Researcher: The target is a flavodoxin from Streptomycetaceae: MKKQRILVAYGSKHGATGGIADEIGRTLEQDGFETEVRPASEVQDVTRFDAVVLGSSLYAGRWQRDALRCASRNADALVHRPVWLFSSGPVDSSAEQHEIPPVPAAAKTMEHLHARGHATFGGSLTTETPGWIAHTLVKHGKGGDFRNPERIRTWAHRIGSELRSQEPE

The starting design is this minibinder: SREEVRRATLALVALSEEQGVDTEGFRSQYRAFLEGRALGNFQALQRAQAQVDDLSDAAAREEIKRRFERMMQAIDRAQ

This is the structural model for those sequences.
């Protein structure tokens, strides 16, 4: 039996976004899919995948350029596949309390690619978080981890469920 | 003290405004301190970081970073 192949691509090699992409990939593998998890900068084509999940960390309220470039570079193929988007950013409990709408660049990408959904997940503020703002805040004890693995897994299961409902018998 | 935090914040904001850097993040961090919260608006702080990093004046870049450090030190002493 041939498994559907899913790419999970993410902008940013640091912090919570890679971990979120890994959790999505693991969850989809447990659901019977074959997955590859890759930094968006390393994605050259998507034609061998049946579906794509593309995400990005937020920096100053913006998607990473690598994620945007991956979407634009592969747009012709992506518009013919199921696509889901995610963002990682809040370093508070807001992602647990409310659905957070996509930032403008993510919203445009959803429209362009006819993406089926978007989720915002909490991020983390740790010694691994880049930049002098994060460094200073963590140095002064303001760090934290605002990820919710259960919410990530639930979202990934919904992707898997939707993909299976589209399979021909 | 609270007054020390206020003075450090005002110094940071004044230089930032002079350099055309958005101060929403720094002001939100001060507000968080007054309200007993650990963090202000992190995304706004990151916007300020991006703007500071784009400044051509290296002395201004380093001084803004130093004043943010001093603000956070003052917060530690006041808690």
């Amino acid at each position: 039996m041939k498994k559907q192949r899913i790419l999970v691509a993410y902008g940013s090699k640091h912090g919570a976004t890679g971990g979120i992409a890994d959790e999505i990939g693991r969850t989809l593998e447990q659901d019977g899919f074959e997955t590859e998890v890759r930094p968006a900068s390393e994605v050259q084509d998507v034609t061998r995948f049946d579906a794509v999940v593309l995400g990005s960390s937020l920096y100053a309220g913006r998607w990473q350029r690598d994620a945007l470039r991956c979407a634009s570079r592969n747009a012709d193929a992506l518009v013919h596949r199921p696509v889901w988007l995610f963002s990682s950013g809040p370093v508070d409990s807001s992602a647990e309390q409310h659905e957070i709408p996509p930032v403008p660049a993510a919203a445009k990408t959803m429209e362009h690619l006819h993406a089926r959904g978007h989720a915002t997940f909490g991020g983390s503020l740790t010694t691994e978080t880049p930049g002098w703002i994060a460094h200073t805040l963590v140095k002064h004890g303001k760090g934290g981890d605002f990820r919710n693995p259960e919410r990530i897994r639930t979202w990934a299961h919904r992707i898997g469920s939707e993909l299976r409902s589209q399979e021909p018998e | 003290s609270r007054e020390e935090v206020r003075r450090a914040t005002l110094a940071l904001v004044a230089l930032s405004e002079e350099q055309g850097v958005d101060t929403e993040g720094f002001r939100s961090q001060y507000r968080a301190f007054l309200e007993g919260r650990a963090l202000g608006n992190f995304q706004a702080l990151q916007r300020a970081q991006a703007q500071v990093d784009d400044l051509s004046d290296a002395a201004a870049r380093e001084e803004i970073k130093r004043r943010f450090e001093r603000m956070m030190q003052a917060i530690d002493r006041a808690q």

How does it sit?

Modeller: Binder helices 3 and 4 cradle the target helix bearing W132, I133, T136 and L137. Helix 3 also meets target residues L58 to G61, while binder L39 and F42 rest against target V91 and L125. All structures and outcomes here are computed, not measured.

Researcher: The first step is K to E at position 65, where the binder's lysine lies against target W132. Is the result a better binder, worse, or equivalent?

Modeller: Predicted to be equivalent, so the start remains the running best. Glutamate also leans on W132, suggesting that this contact needs no particular charge.

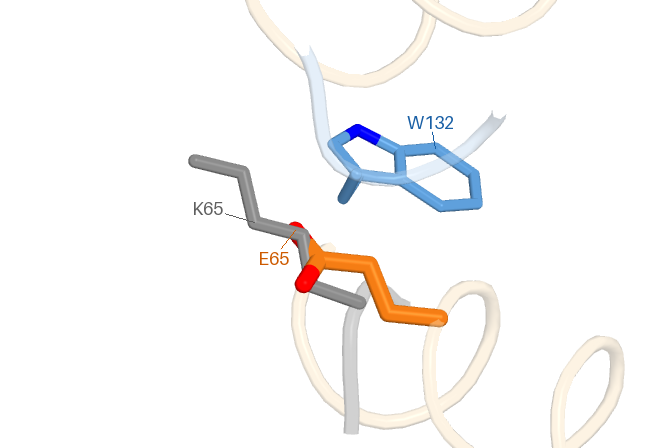
K to E at position 65 beside target W132, with the old side chain gray, the new one orange and target residues blue. Here and below, any dashes link polar atoms that lie close in one sampled model; the description keeps to bonds found in a majority of the models.

Researcher: Binder D53 hydrogen-bonds to target W132. Does D to E at position 53 weaken or strengthen the association?

Modeller: Neither, in the prediction. The longer acid keeps that bond, and the loss of binder L39's contact with target K142 has no evident cost.

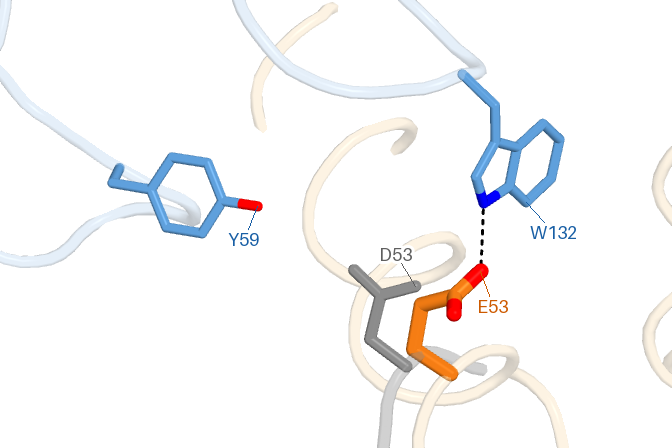
D to E at position 53, with target Y59 and W132.

Researcher: Binder A38, in a loop, only grazes target K142. Were the binder to carry A to D at position 38, how would it fare?

Modeller: Likely on par with the running best. Aspartate settles against K142 and forms a salt bridge, but water probably competes for both charges, leaving little gain.

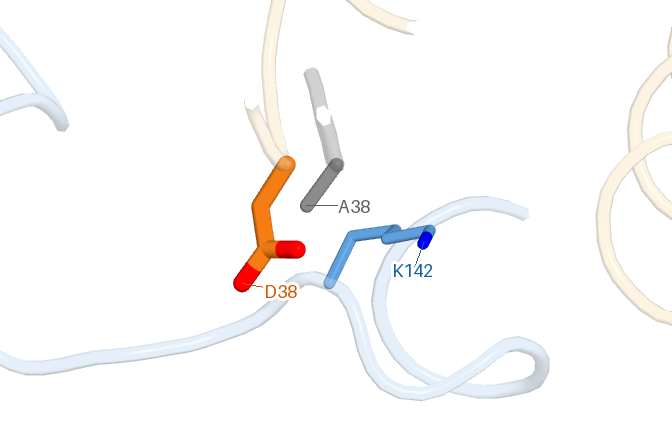
A to D at position 38, with target K142.

Researcher: Evaluate A to P at position 50. This helix 3 alanine has no lasting contact with the target.

Modeller: A far worse binder is predicted, with no reliable bound arrangement. Proline lacks the backbone NH that a helix needs, so it probably distorts helix 3 beside the interface.

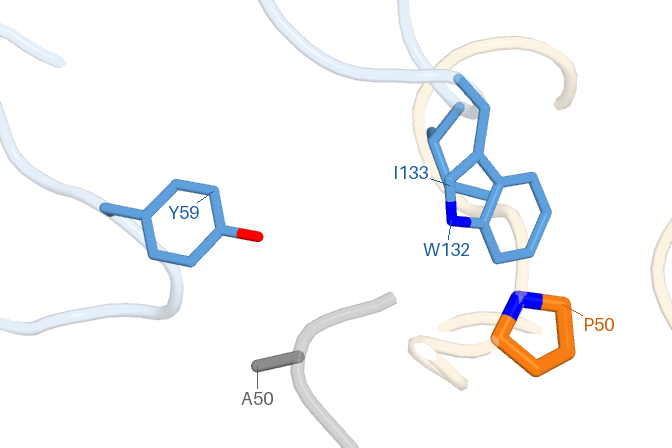
A to P at position 50, overlaid on the earlier design's pose, with target Y59, W132 and I133.

Researcher: Binder Q73 rests on target H140. Does Q to E at position 73 strengthen or weaken binding?

Modeller: It is expected to do neither. The similarly shaped glutamate still rests on H140, and its charge apparently adds little.

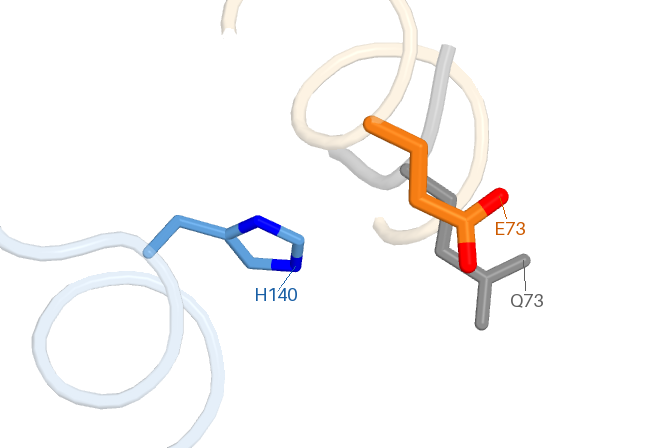
Q to E at position 73, with target H140.

Researcher: Suppose the binder carries Q to P at position 46, F to Q at position 68 and E to M at position 69. Q46 touches target Y59 and hydrogen-bonds to the A60 backbone. F68 covers target W132, I133, T136 and L137, and E69 bonds with target K139 and H140. How does it fare?

Modeller: Likely far worse than the running best, and it cannot be placed with confidence. A helical proline, a lost aromatic ring and a lost salt bridge could each contribute, but this step cannot separate them.

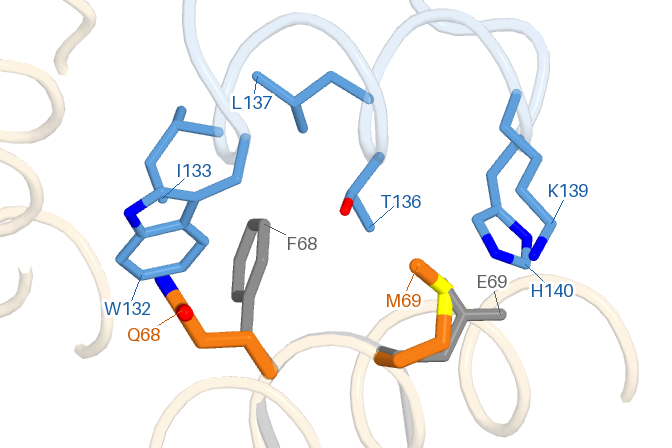
F to Q at position 68 and E to M at position 69, overlaid on the earlier pose, with target W132, I133, T136, L137, K139 and H140.

Researcher: Evaluate T to L at position 9, S to A at position 16 and Q to E at position 49. The first two sit in helix 1, off the interface. Q49 lies against target G131 to I133, hydrogen-bonding to Y59 and the backbone of W132 and I133.

Modeller: A better binder by prediction, and all three carry forward in the new running best. E49 keeps the same contacts and L9 and A16 stay off the target, so contacts don't explain the gain. A carboxylate may accept backbone hydrogen bonds better, or leucine and alanine may steady helix 1; no substitution can take sole credit.

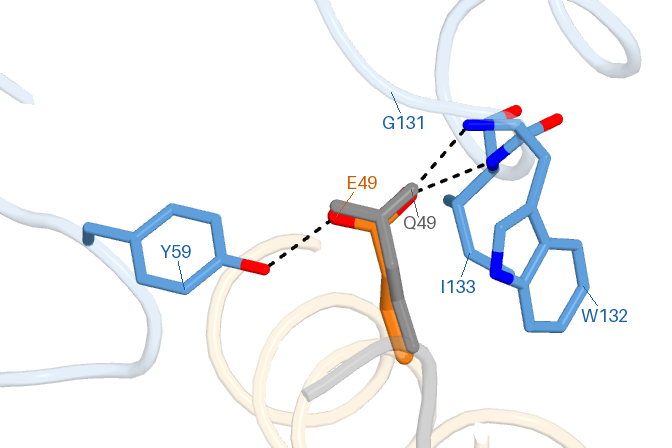
Q to E at position 49, with target Y59, G131, W132 and I133.

Researcher: Take Q to V at position 43, A to W at position 50 and K to Y at position 65. Q43 touches target L58 and hydrogen-bonds to the G61 backbone, A50 brushes target Y59, and K65 lies on target W132. Is the association weaker or stronger?

Modeller: Much weaker, as modelled, and the binder shifts. Y65 still meets W132, but V43 and W50 find no stable partner. Binder F42 loses target V91, and binder Q46 loses target Y59 and its bond to A60. Short, branched valine or bulky tryptophan may unseat helix 3, though neither is isolated.

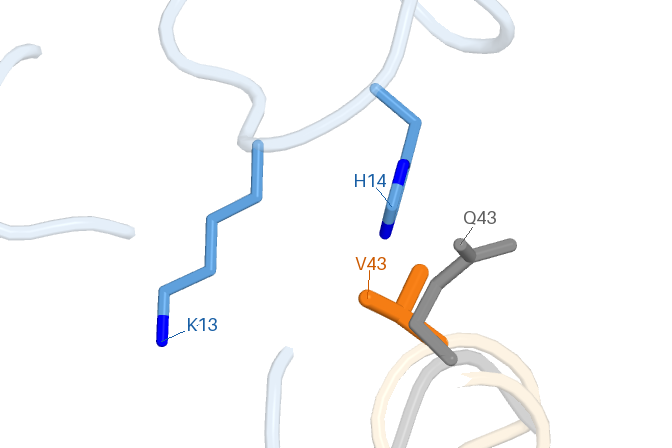
Q to V at position 43, with the old binder overlaid on the new pose and target K13 and H14 drawn.

Researcher: Binder L45 contacts target I133. How would L to M at position 45 fare?

Modeller: Likely level with the running best. Methionine reaches target L137 as well, but one hydrophobic side chain seems to serve about as well as the other.

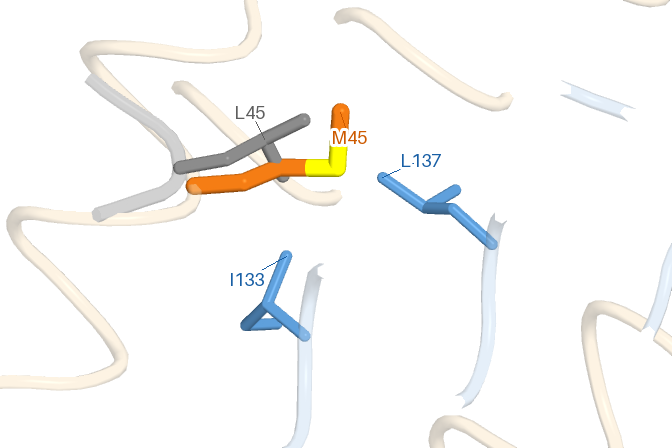
L to M at position 45, with target I133 and L137.

Researcher: Evaluate A to S at position 50, K to W at position 65 and E to D at position 69. A50 skims target Y59, K65 touches target W132, and E69 bonds with target K139 and H140.

Modeller: Equivalent, by prediction. S50 grazes target Y59 and R62, and W65 lies on W132. D69 keeps the salt bridge and hydrogen bond and touches target T136, while binder R47 leaves target A60. Preserving the main interactions probably explains the tolerance.

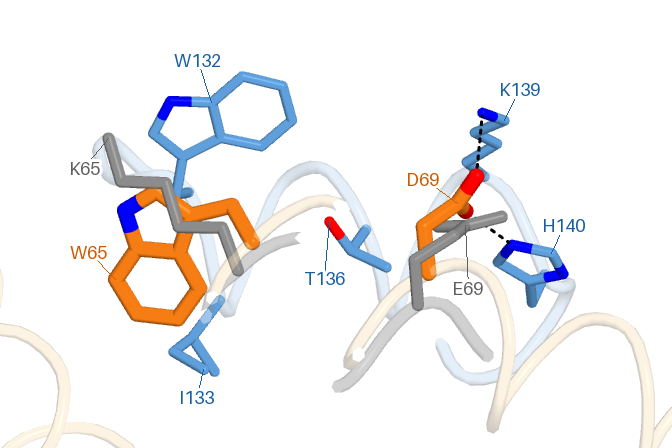
E to D at position 69 and K to W at position 65, with target W132, I133, T136, K139 and H140.

Researcher: Consider L to A at position 39, Q to T at position 46 and E to L at position 49. L39 nestles among target V91, L125, L137, K142 and F146. Q46 bonds to the target's A60 backbone, and E49 to its Y59 and the W132 and I133 backbone. Do these weaken or strengthen binding?

Modeller: They are predicted to weaken it greatly, leaving no trustworthy placement. Alanine fills less space, threonine has less reach and leucine's side chain cannot hydrogen-bond, so any of them could be responsible.

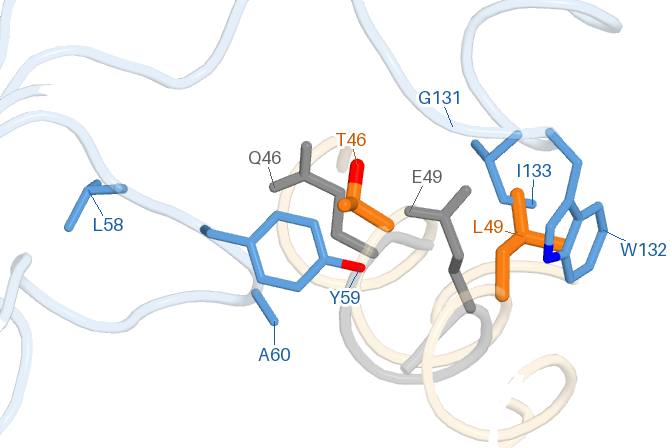
E to L at position 49 and Q to T at position 46, overlaid on the earlier pose, with target L58, Y59, A60, G131, W132 and I133.

Researcher: How would the binder fare with Q to Y at position 43? The glutamine touches target L58 and hydrogen-bonds to the G61 backbone.

Modeller: Likely better, and Y43 joins the running best. Tyrosine gives up that bond but spreads over target L58, A60 and G61, and binder Q46 gains a hydrogen bond from its backbone to target Y59. A broad ring probably suits these small loop residues, covering surface that valine could not.

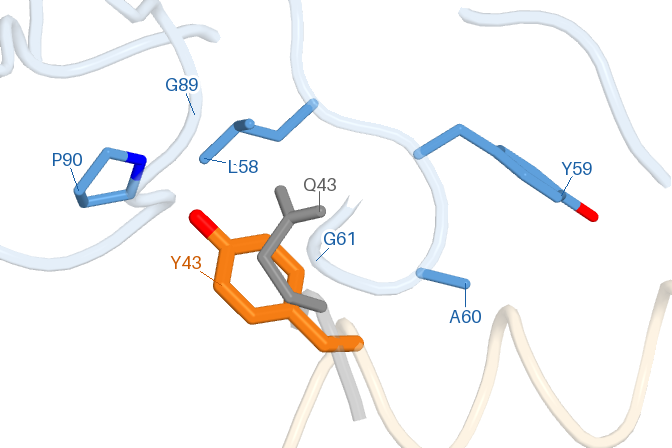
Q to Y at position 43, with target L58, Y59, A60, G61, G89 and P90.

Researcher: Evaluate Q to K at position 46. The glutamine sits against target Y59 and A60, hydrogen-bonding to both.

Modeller: Far worse, according to the prediction. Lysine bonds to the target's P130 backbone instead. Binder Y43 loses target L58 and binder E49 loses its bond to target Y59, while binder L39 and F42 pick up target F146 and A134, respectively. Glutamine's amide seems to anchor this loop, a role that lysine, proline and threonine would all fill poorly.

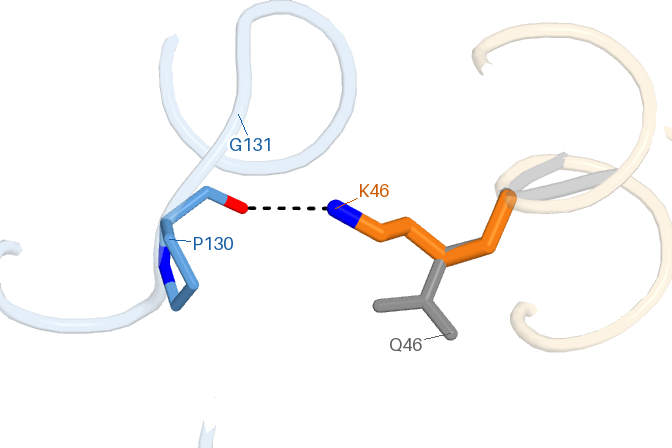
Q to K at position 46, with the old binder overlaid on the new pose and target P130 and G131 drawn.

Researcher: Take L to F at position 39, R to A at position 47 and E to L at position 49. L39 contacts target V91, L125 and L137, R47 brushes target A60, and E49 bonds to target Y59, W132 and I133. Stronger association or weaker?

Modeller: Much weaker, as computed. F39 adds target K142 and F146, and A47 still brushes A60. L49 touches W132 and I133 but makes no hydrogen bonds. Binder Q46 loses its bond to target Y59, and binder F68 leaves target I133. Covering backbone polar groups without a partner is a plausible cause, although L49 never appears alone.

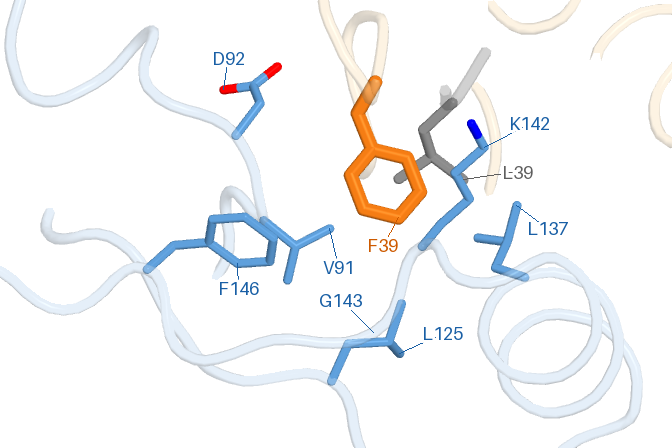
L to F at position 39, with target V91, D92, L125, L137, K142, G143 and F146.

Researcher: Suppose the binder carries L to F at position 39, F to I at position 68 and M to V at position 72. L39 contacts target V91, L125 and L137; F68 spans target W132, I133, T136 and L137; and M72 meets target T136, L137, H140 and K142. How does it compare?

Modeller: Likely worse than the running best. F39 trades V91 and L137 for K142 and F146, I68 retains only W132, and V72 loses K142. Binder E69 gains target T136, but binder D76 lets go of target H140. The smaller helix 4 residues may underfill the interface, though F39 could share the blame.

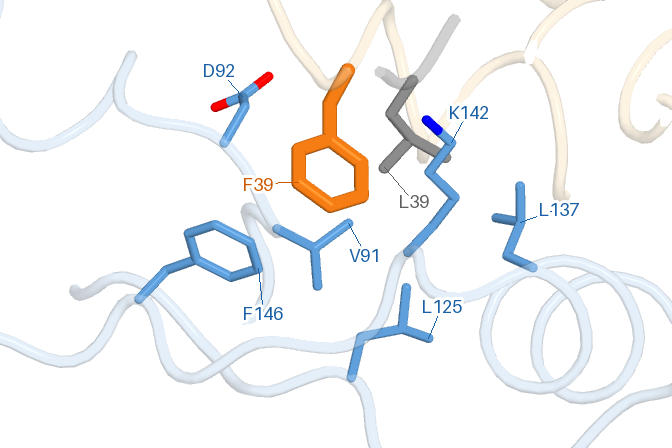
L to F at position 39, with target V91, D92, L125, L137, K142 and F146.

Researcher: Which design is best overall?

Modeller: The one with T to L at position 9, S to A at position 16, Q to Y at position 43 and Q to E at position 49. It is predicted to bind far better than the start, with a confidently modelled interface: SREEVRRALLALVALAEEQGVDTEGFRSQYRAFLEGRALGNFYALQRAEAQVDDLSDAAAREEIKRRFERMMQAIDRAQ

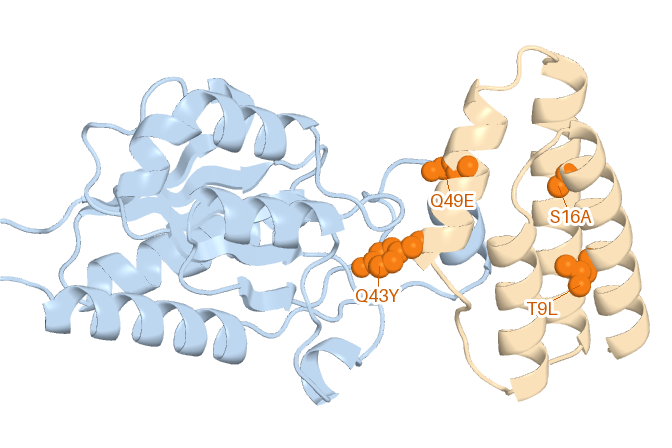
The final complex, with the target pale blue, the binder pale orange and side chains that differ from the start as orange spheres.

Researcher: What does this target want from a binder?

Modeller: The predictions favor a hydrophobic patch of binder L39, F42, L45, F68 and M72 over target V91, L125 and the helix around I133, although F42 is never varied and L39, F68 and M72 change only in combinations. Beside it, they favor tyrosine at binder position 43, glutamine at 46 against the target's Y59 loop, and a hydrogen-bond acceptor such as glutamate at 49. Either acid serves at 53 and 69, position 65 tolerates varied side chains, and added charge at 38 or 73 brings no clear benefit. They argue against proline in helix 3 and replacing Q46 and, less certainly, against a hydrophobic residue at 49 or smaller ones at 68 and 72.